Biochemist: The target is the Carrier domain-containing protein from Nocardia terpenica, with this sequence: MSDSVEPGADVVAWHITESWRRALGVPEIADDDDFFELGGNSLLVTRIVSYLRRELQVEVEMLQVFDTSCFGEFRSVVEESVARSKESAHER

The starting minibinder is: SPPELSEEEEERLRERRRRYFEYVTKQDKDEAIRQVKELLAELAEIEDEDSERYEEIKEQARLLVDLYLEAFRDDPELQRYFRRARELLQ

Modelled complex:
């Protein structure tokens, strides 16, 4: 009945950053950081994907992290996916 | 609608995927098993199997096992191990 409160753009961006911070154990993530250069591995990818699917309810796949391993690019792709998800729900 | 990639972008993604699977298969097979065992051990320590935390770790384990089943498709011992792990995660 009542819709979940839709997260604002700053909340979405915060979760994307948090997913990497938690997985990698680092205090900050910059747009030009590369996941694998920061010590990422396949186990940590699963943690990012599971976190984002749960918190943002967005379809993120394992290979997407590999394909966009630079943080700024990854964030943009996920933000775009979240926006598309909201547009699809709105059409009906 | 899903975005369409150019032929050049598709080829770049295929090459990156190929390099990644080559990297994964060059890594120590014991490390791949250890990572899955770590997630299974975390599941065993969670008392409430209906909790969101249990479901989150279970999803992580399923994702990793599926990745390794694809990456190690030519290794019969690893195939047997990861298929059994997948059964435990049902």
């Amino acid at each position: 009945m009542s819709d979940s409160v839709e997260p604002g753009a700053d909340v979405v961006a915060w979760h994307i950053t948090e997913s990497w911070r938690r997985a990698l154990g680092v205090p900050e993530i910059a747009d030009d950081d590369d996941f694998f250069e920061l010590g990422g591995n396949s186990l940590l990818v699963t943690r990012i994907v599971s976190y984002l699917r749960r918190e943002l309810q967005v379809e993120v796949e394992m290979l997407q992290v590999f394909d966009t391993s630079c943080f700024g690019e990854f964030r943009s792709v996920v933000e775009e996916s979240v926006a598309r998800s909201k547009e699809s729900a709105h059409e009906r | 609608s899903p975005p369409e990639l150019s032929e050049e972008e598709e080829e770049r993604l295929r090459e990156r995927r190929r390099r990644y699977f080559e990297y994964v298969t060059k890594q120590d097979k014991d490390e791949a098993i250890r990572q899955v065992k770590e997630l299974l051990a975390e599941l065993a320590e969670i008392e409430d199997e209906d909790s969101e935390r249990y479901e989150e770790i279970k999803e992580q384990a399923r994702l990793l096992v599926d990745l390794y089943l694809e990456a190690f498709r030519d290794d019969p011992e690893l195939q047997r191990y990861f298929r059994r792990a997948r059964e435990l995660l049902q």

Structural biologist: All the structures and binding outcomes here are computed rather than measured.

Biochemist: The first round is Leu67→Gln, on the binder's third helix, where the leucine rests against the target's Met62. What happens?

Structural biologist: It is predicted to destabilize the complex severely, so the starting design remains our template, the best design so far. No reliable binding pose emerges. A polar amide is probably a poor partner for methionine's greasy side chain.

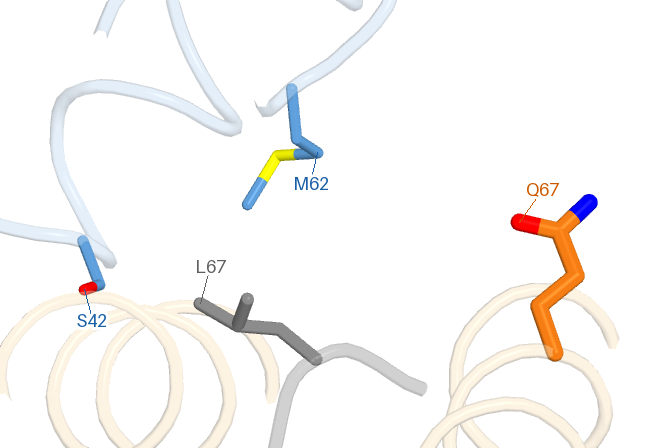
Leu67→Gln overlaid on the earlier pose near target Ser42 and Met62, with the old side chain gray, the new one orange and target residues blue. Dashes in these pictures mark polar contacts in a single prediction; the text follows the consensus of the predictions, so the two can differ.

Biochemist: On the same helix, Glu59 forms a salt bridge with target Arg53, and both touches and hydrogen-bonds to target Ser50. What about Glu59→Lys?

Structural biologist: The prediction is a much less stable complex, with no dependable pose. Reversing the charge likely turns attraction to Arg53 into repulsion.

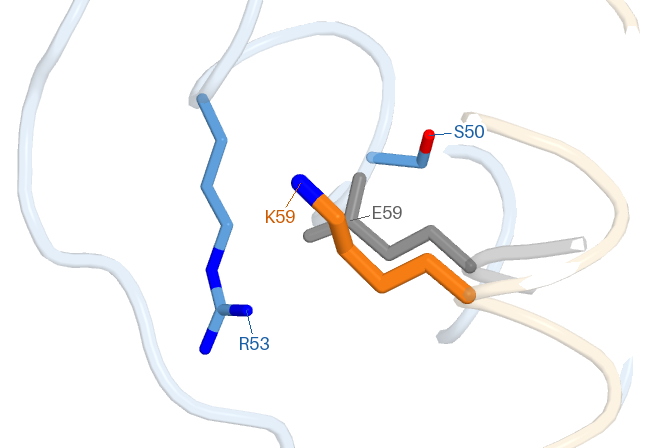
Glu59→Lys overlaid on the earlier pose, with target Ser50 and Arg53.

Biochemist: Tyr20, on the first helix, lies against the target's Phe36 and Phe66 and hydrogen-bonds to its Ser42. How does Tyr20→Glu fare?

Structural biologist: Predicted stability is about unchanged, and the template keeps tyrosine. Glutamate touches target Leu63 instead, and binder Glu56 loses its backbone hydrogen bond to target Ser50. Despite its contacts, the aromatic ring appears dispensable.

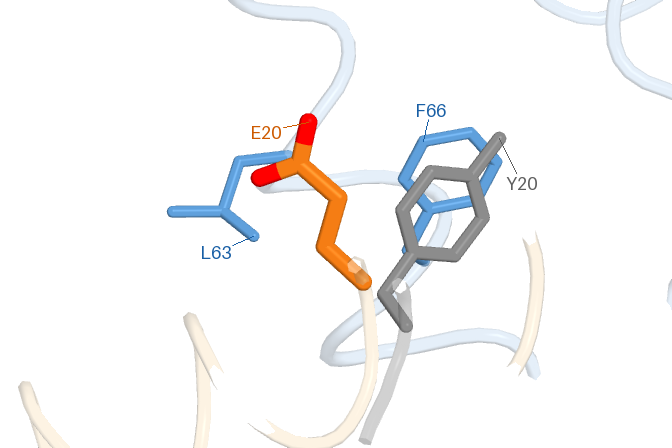
Tyr20→Glu near target Leu63 and Phe66, with the old binder overlaid on the new pose.

Biochemist: Leu64 on the third helix nestles against target Ser42, Leu43 and Thr46. What does Leu64→Ala do?

Structural biologist: It is expected to destabilize the complex greatly. The binder can't be placed with confidence, perhaps because alanine's methyl group leaves a hollow where leucine fitted the target's helix.

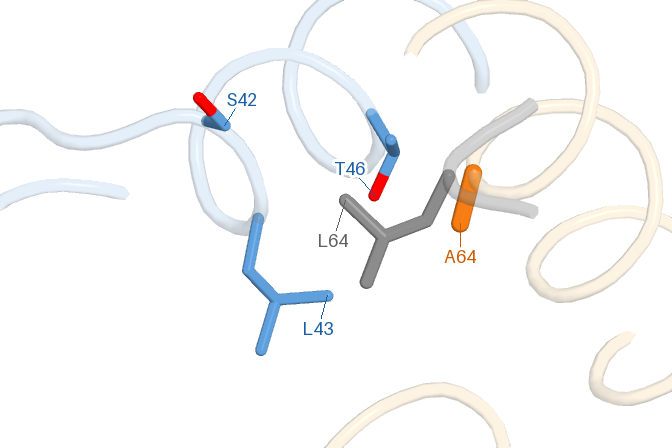
Leu64→Ala with target Ser42, Leu43 and Thr46.

Biochemist: Its neighbor, the binder's Leu63, contacts target Thr46, Val49 and Met62. And Leu63→Thr?

Structural biologist: That is predicted to destabilize the complex, leaving the pose uncertain. Threonine is shorter and more polar, so it probably covers this largely nonpolar patch poorly. Its branching near the backbone also suits a helix less well.

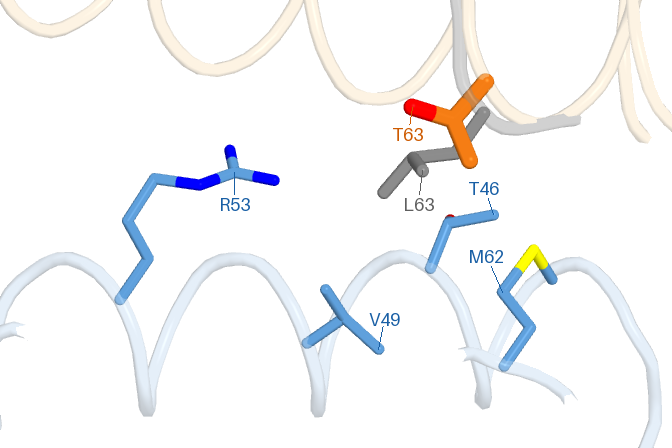
Leu63→Thr with target Thr46, Val49, Arg53 and Met62.

Biochemist: On the second helix, Glu42 makes a salt bridge to target Arg47. What comes of Glu42→Gln?

Structural biologist: The complex is modelled as less stable, without a trustworthy pose. Glutamine keeps nearly the same shape but has no charge, which suggests that the charge itself matters opposite Arg47.

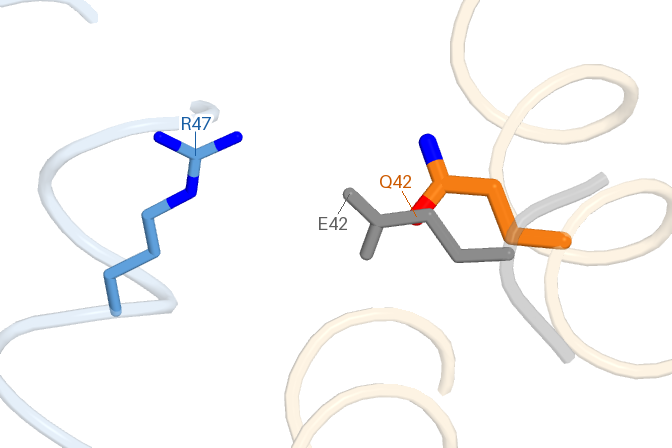
Glu42→Gln with target Arg47.

Biochemist: Leu13 on the first helix leans on target Asp67. What is the result of Leu13→Ala?

Structural biologist: Predicted stability hardly moves, so the template stays. Alanine makes no lasting contact with the target, and target Ser50 loses both its hydrogen bond to the backbone of binder Glu56 and its contact with binder Gln60. A leucine against a charged aspartate presumably contributes little.

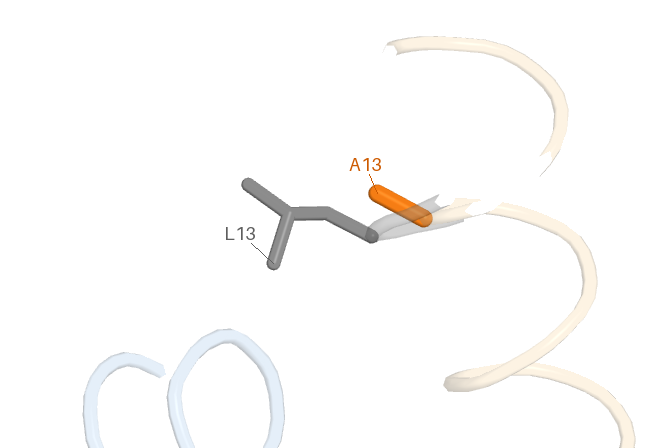
Leu13→Ala with the old binder overlaid on the new pose and no target residue near enough to draw.

Biochemist: Leu39 on the second helix meets target Leu43. How about Leu39→Asn?

Structural biologist: Destabilization of the complex is predicted, and no convincing pose is found. Two leucines can shield each other from water, a benefit that a small polar asparagine likely forfeits.

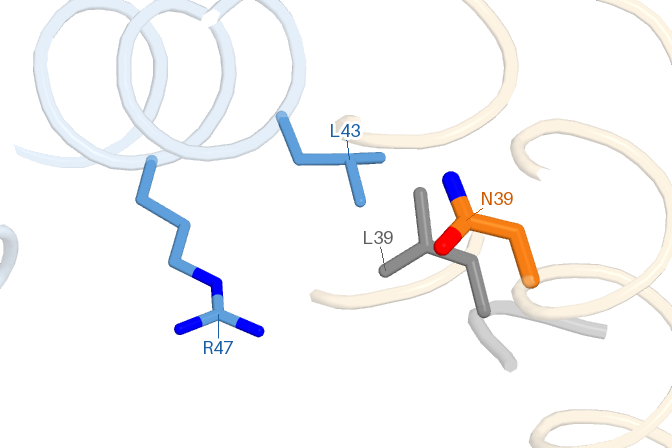
Leu39→Asn with target Leu43 and Arg47.

Biochemist: Back to the binder's Leu67, which contacts target Met62. What does Leu67→Ala give?

Structural biologist: A large predicted destabilization, with the pose unresolved. Alanine is nonpolar but small, while glutamine was long enough but polar. Together they suggest that this position needs both reach and hydrophobic character.

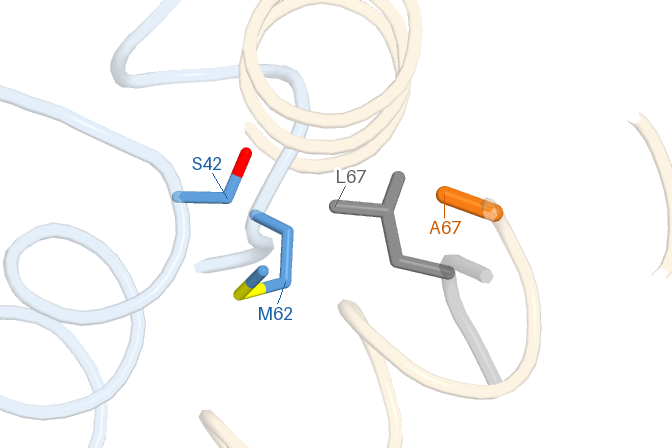
Leu67→Ala overlaid on the earlier pose, with target Ser42 and Met62.

Biochemist: Arg17 on the first helix only grazes the target's Leu63. What happens with Arg17→Leu?

Structural biologist: This mutation is predicted to stabilize the complex, and the variant becomes the template. Leu17 settles against target Leu63, although binder Gln60 loses touch with target Ser50. The gain plausibly comes from giving a hydrophobic target residue a matching partner in place of a charged one.

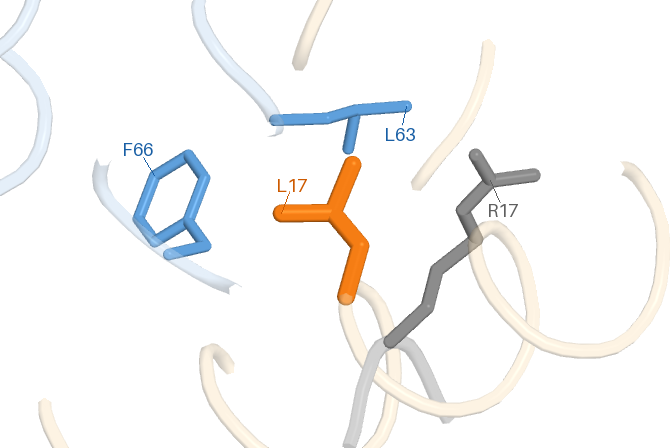
Arg17→Leu with target Leu63 and Phe66.

Biochemist: In that template, Glu42 pairs with target Arg47. What about Glu42→Tyr?

Structural biologist: The complex is predicted to be strongly destabilized, and there is no reliable pose. An aromatic ring can stack on arginine, but apparently that is no substitute here. Like glutamine, tyrosine lacks the negative charge, and its bulk may be a further burden.

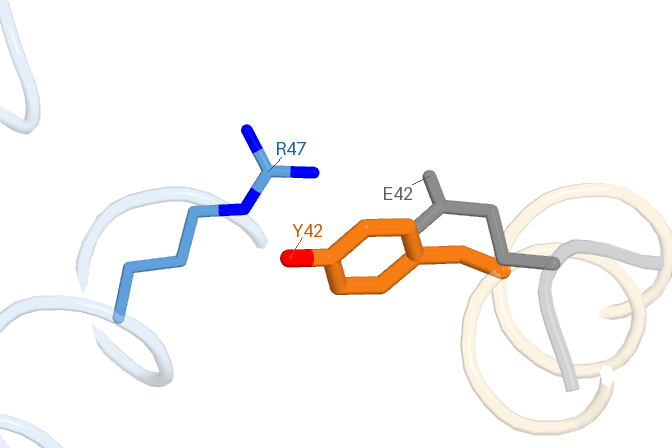
Glu42→Tyr overlaid on the earlier pose, with target Arg47.

Biochemist: Tyr68 on the third helix sits against target Ser42. How does Tyr68→Leu turn out?

Structural biologist: It is computed to destabilize the complex sharply, leaving the binder's placement in doubt. The contact with serine doesn't explain so large an effect. The ring may provide a shape that leucine can't, or help support the binder's own helices.

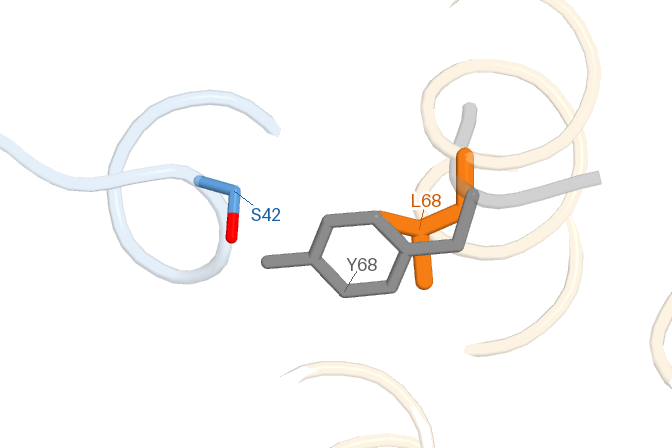
Tyr68→Leu with target Ser42.

Biochemist: Take Leu64 again, against target Ser42, Leu43 and Thr46. What does Leu64→His do?

Structural biologist: Predicted stability falls steeply, with no credible pose. Histidine has the bulk that alanine lacked, but it is flat and polar. The site seems to need a nonpolar side chain shaped like leucine.

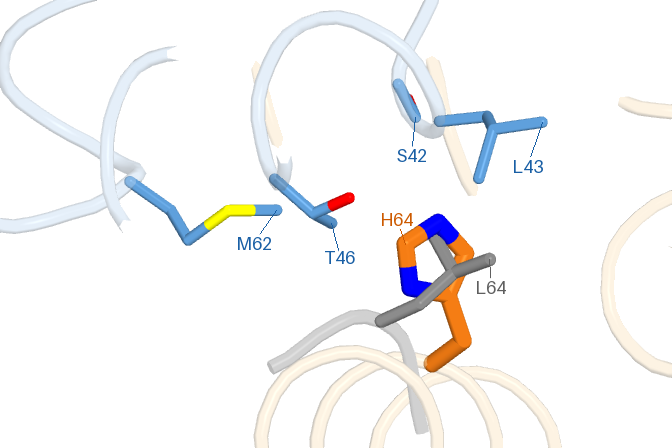
Leu64→His overlaid on the earlier pose, with target Ser42, Leu43, Thr46 and Met62.

Biochemist: In the current template, Tyr20 rests on target Phe66. What follows from Tyr20→Met?

Structural biologist: It is predicted to stabilize the complex greatly, so the template now carries Met20 along with Leu17. Methionine contacts both Leu63 and Phe66 of the target, and binder Val24 now reaches Phe66 too. A flexible nonpolar chain probably fits this patch more closely than a rigid ring. Glutamate also reached target Leu63 in the earlier template, but its charge may have cancelled any benefit.

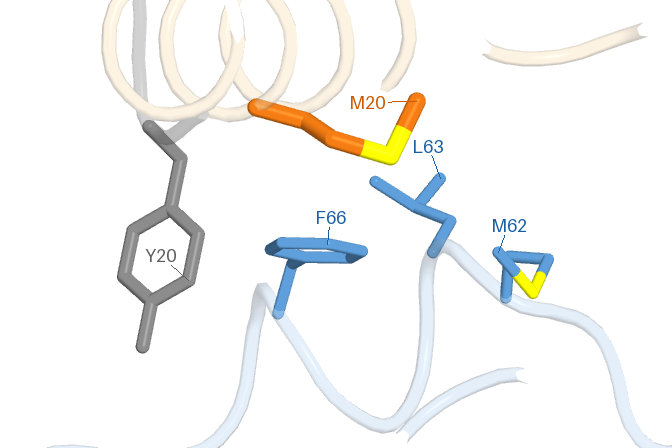
Tyr20→Met near target Met62, Leu63 and Phe66, with the old binder overlaid on the new pose.

Biochemist: One helical turn along, Tyr23 lies against target Phe36 and Phe66. And Tyr23→Leu?

Structural biologist: The prediction is that it destabilizes the complex, so tyrosine stays. Leucine no longer reaches Phe36 and merely brushes Phe66. The broad ring likely spans these phenylalanines in a way that a shorter aliphatic chain cannot.

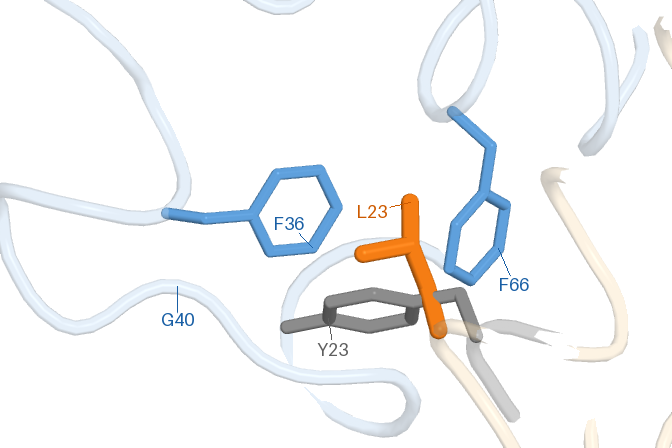
Tyr23→Leu with target Phe36, Gly40 and Phe66.

Biochemist: Glu56 on the third helix touches target Arg54 and has a backbone hydrogen bond with target Ser50. What about Glu56→Tyr?

Structural biologist: Heavy destabilization of the complex is predicted, and no pose can be trusted. Tyrosine could in principle keep a backbone bond, so the cause is more likely crowding by the ring, or the loss of negative charge beside the target's arginines.

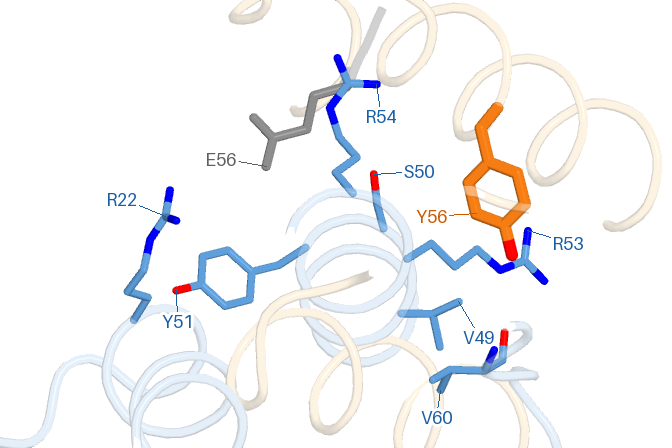
Glu56→Tyr overlaid on the earlier pose, with target residues including Ser50, Tyr51, Arg53 and Arg54.

Biochemist: Glu52, earlier on that helix, just skims target Arg54. How does Glu52→Leu compare?

Structural biologist: It leaves predicted stability essentially the same and isn't carried forward. Leucine has equally little contact with Arg54, so this position is probably too peripheral for its chemistry to matter much.

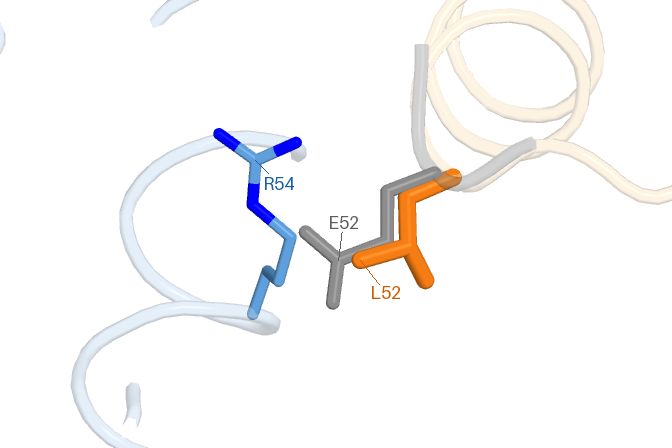
Glu52→Leu with target Arg54.

Biochemist: Which design comes out best overall?

Structural biologist: The one with Arg17→Leu/Tyr20→Met. It is predicted to form a far more stable complex than the starting design, with a confidently modelled interface. Its sequence is: SPPELSEEEEERLRERLRRMFEYVTKQDKDEAIRQVKELLAELAEIEDEDSERYEEIKEQARLLVDLYLEAFRDDPELQRYFRRARELLQ

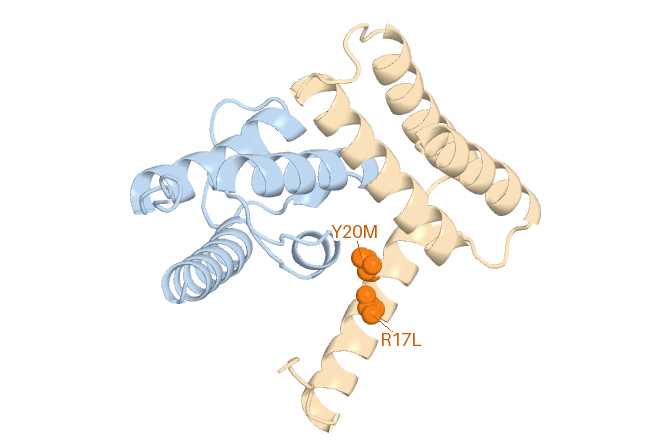
The final complex, with the target pale blue, the binder pale orange and the side chains changed by Arg17→Leu/Tyr20→Met as orange spheres.

Biochemist: So what does this target want from a binder?

Structural biologist: The predictions favor a hydrophobic center bordered by acidic residues. In the binder, leucines at 39, 63, 64 and 67 cover the target's Leu43, Thr46, Val49 and Met62, with Tyr68 beside its Ser42. On the first helix, Leu17 and a flexible Met20 suit the target's Leu63, while Met20, Val24 and an aromatic Tyr23 gather around its Phe66, the tyrosine also reaching Phe36.

At the border, they favor binder Glu42, Glu59 and Glu56 facing target Arg47, Arg53 and Arg54, respectively. Binder Glu38 also pairs with target Arg47, and binder Arg16 and Arg19 with target Asp67, though those positions are untested. Binder positions 13 and 52 appear tolerant.

The changes they disfavor are shrinking the central leucines or making them polar, replacing Tyr23 or Tyr68 with leucine, and removing or reversing the negative charge of Glu42, Glu56 or Glu59.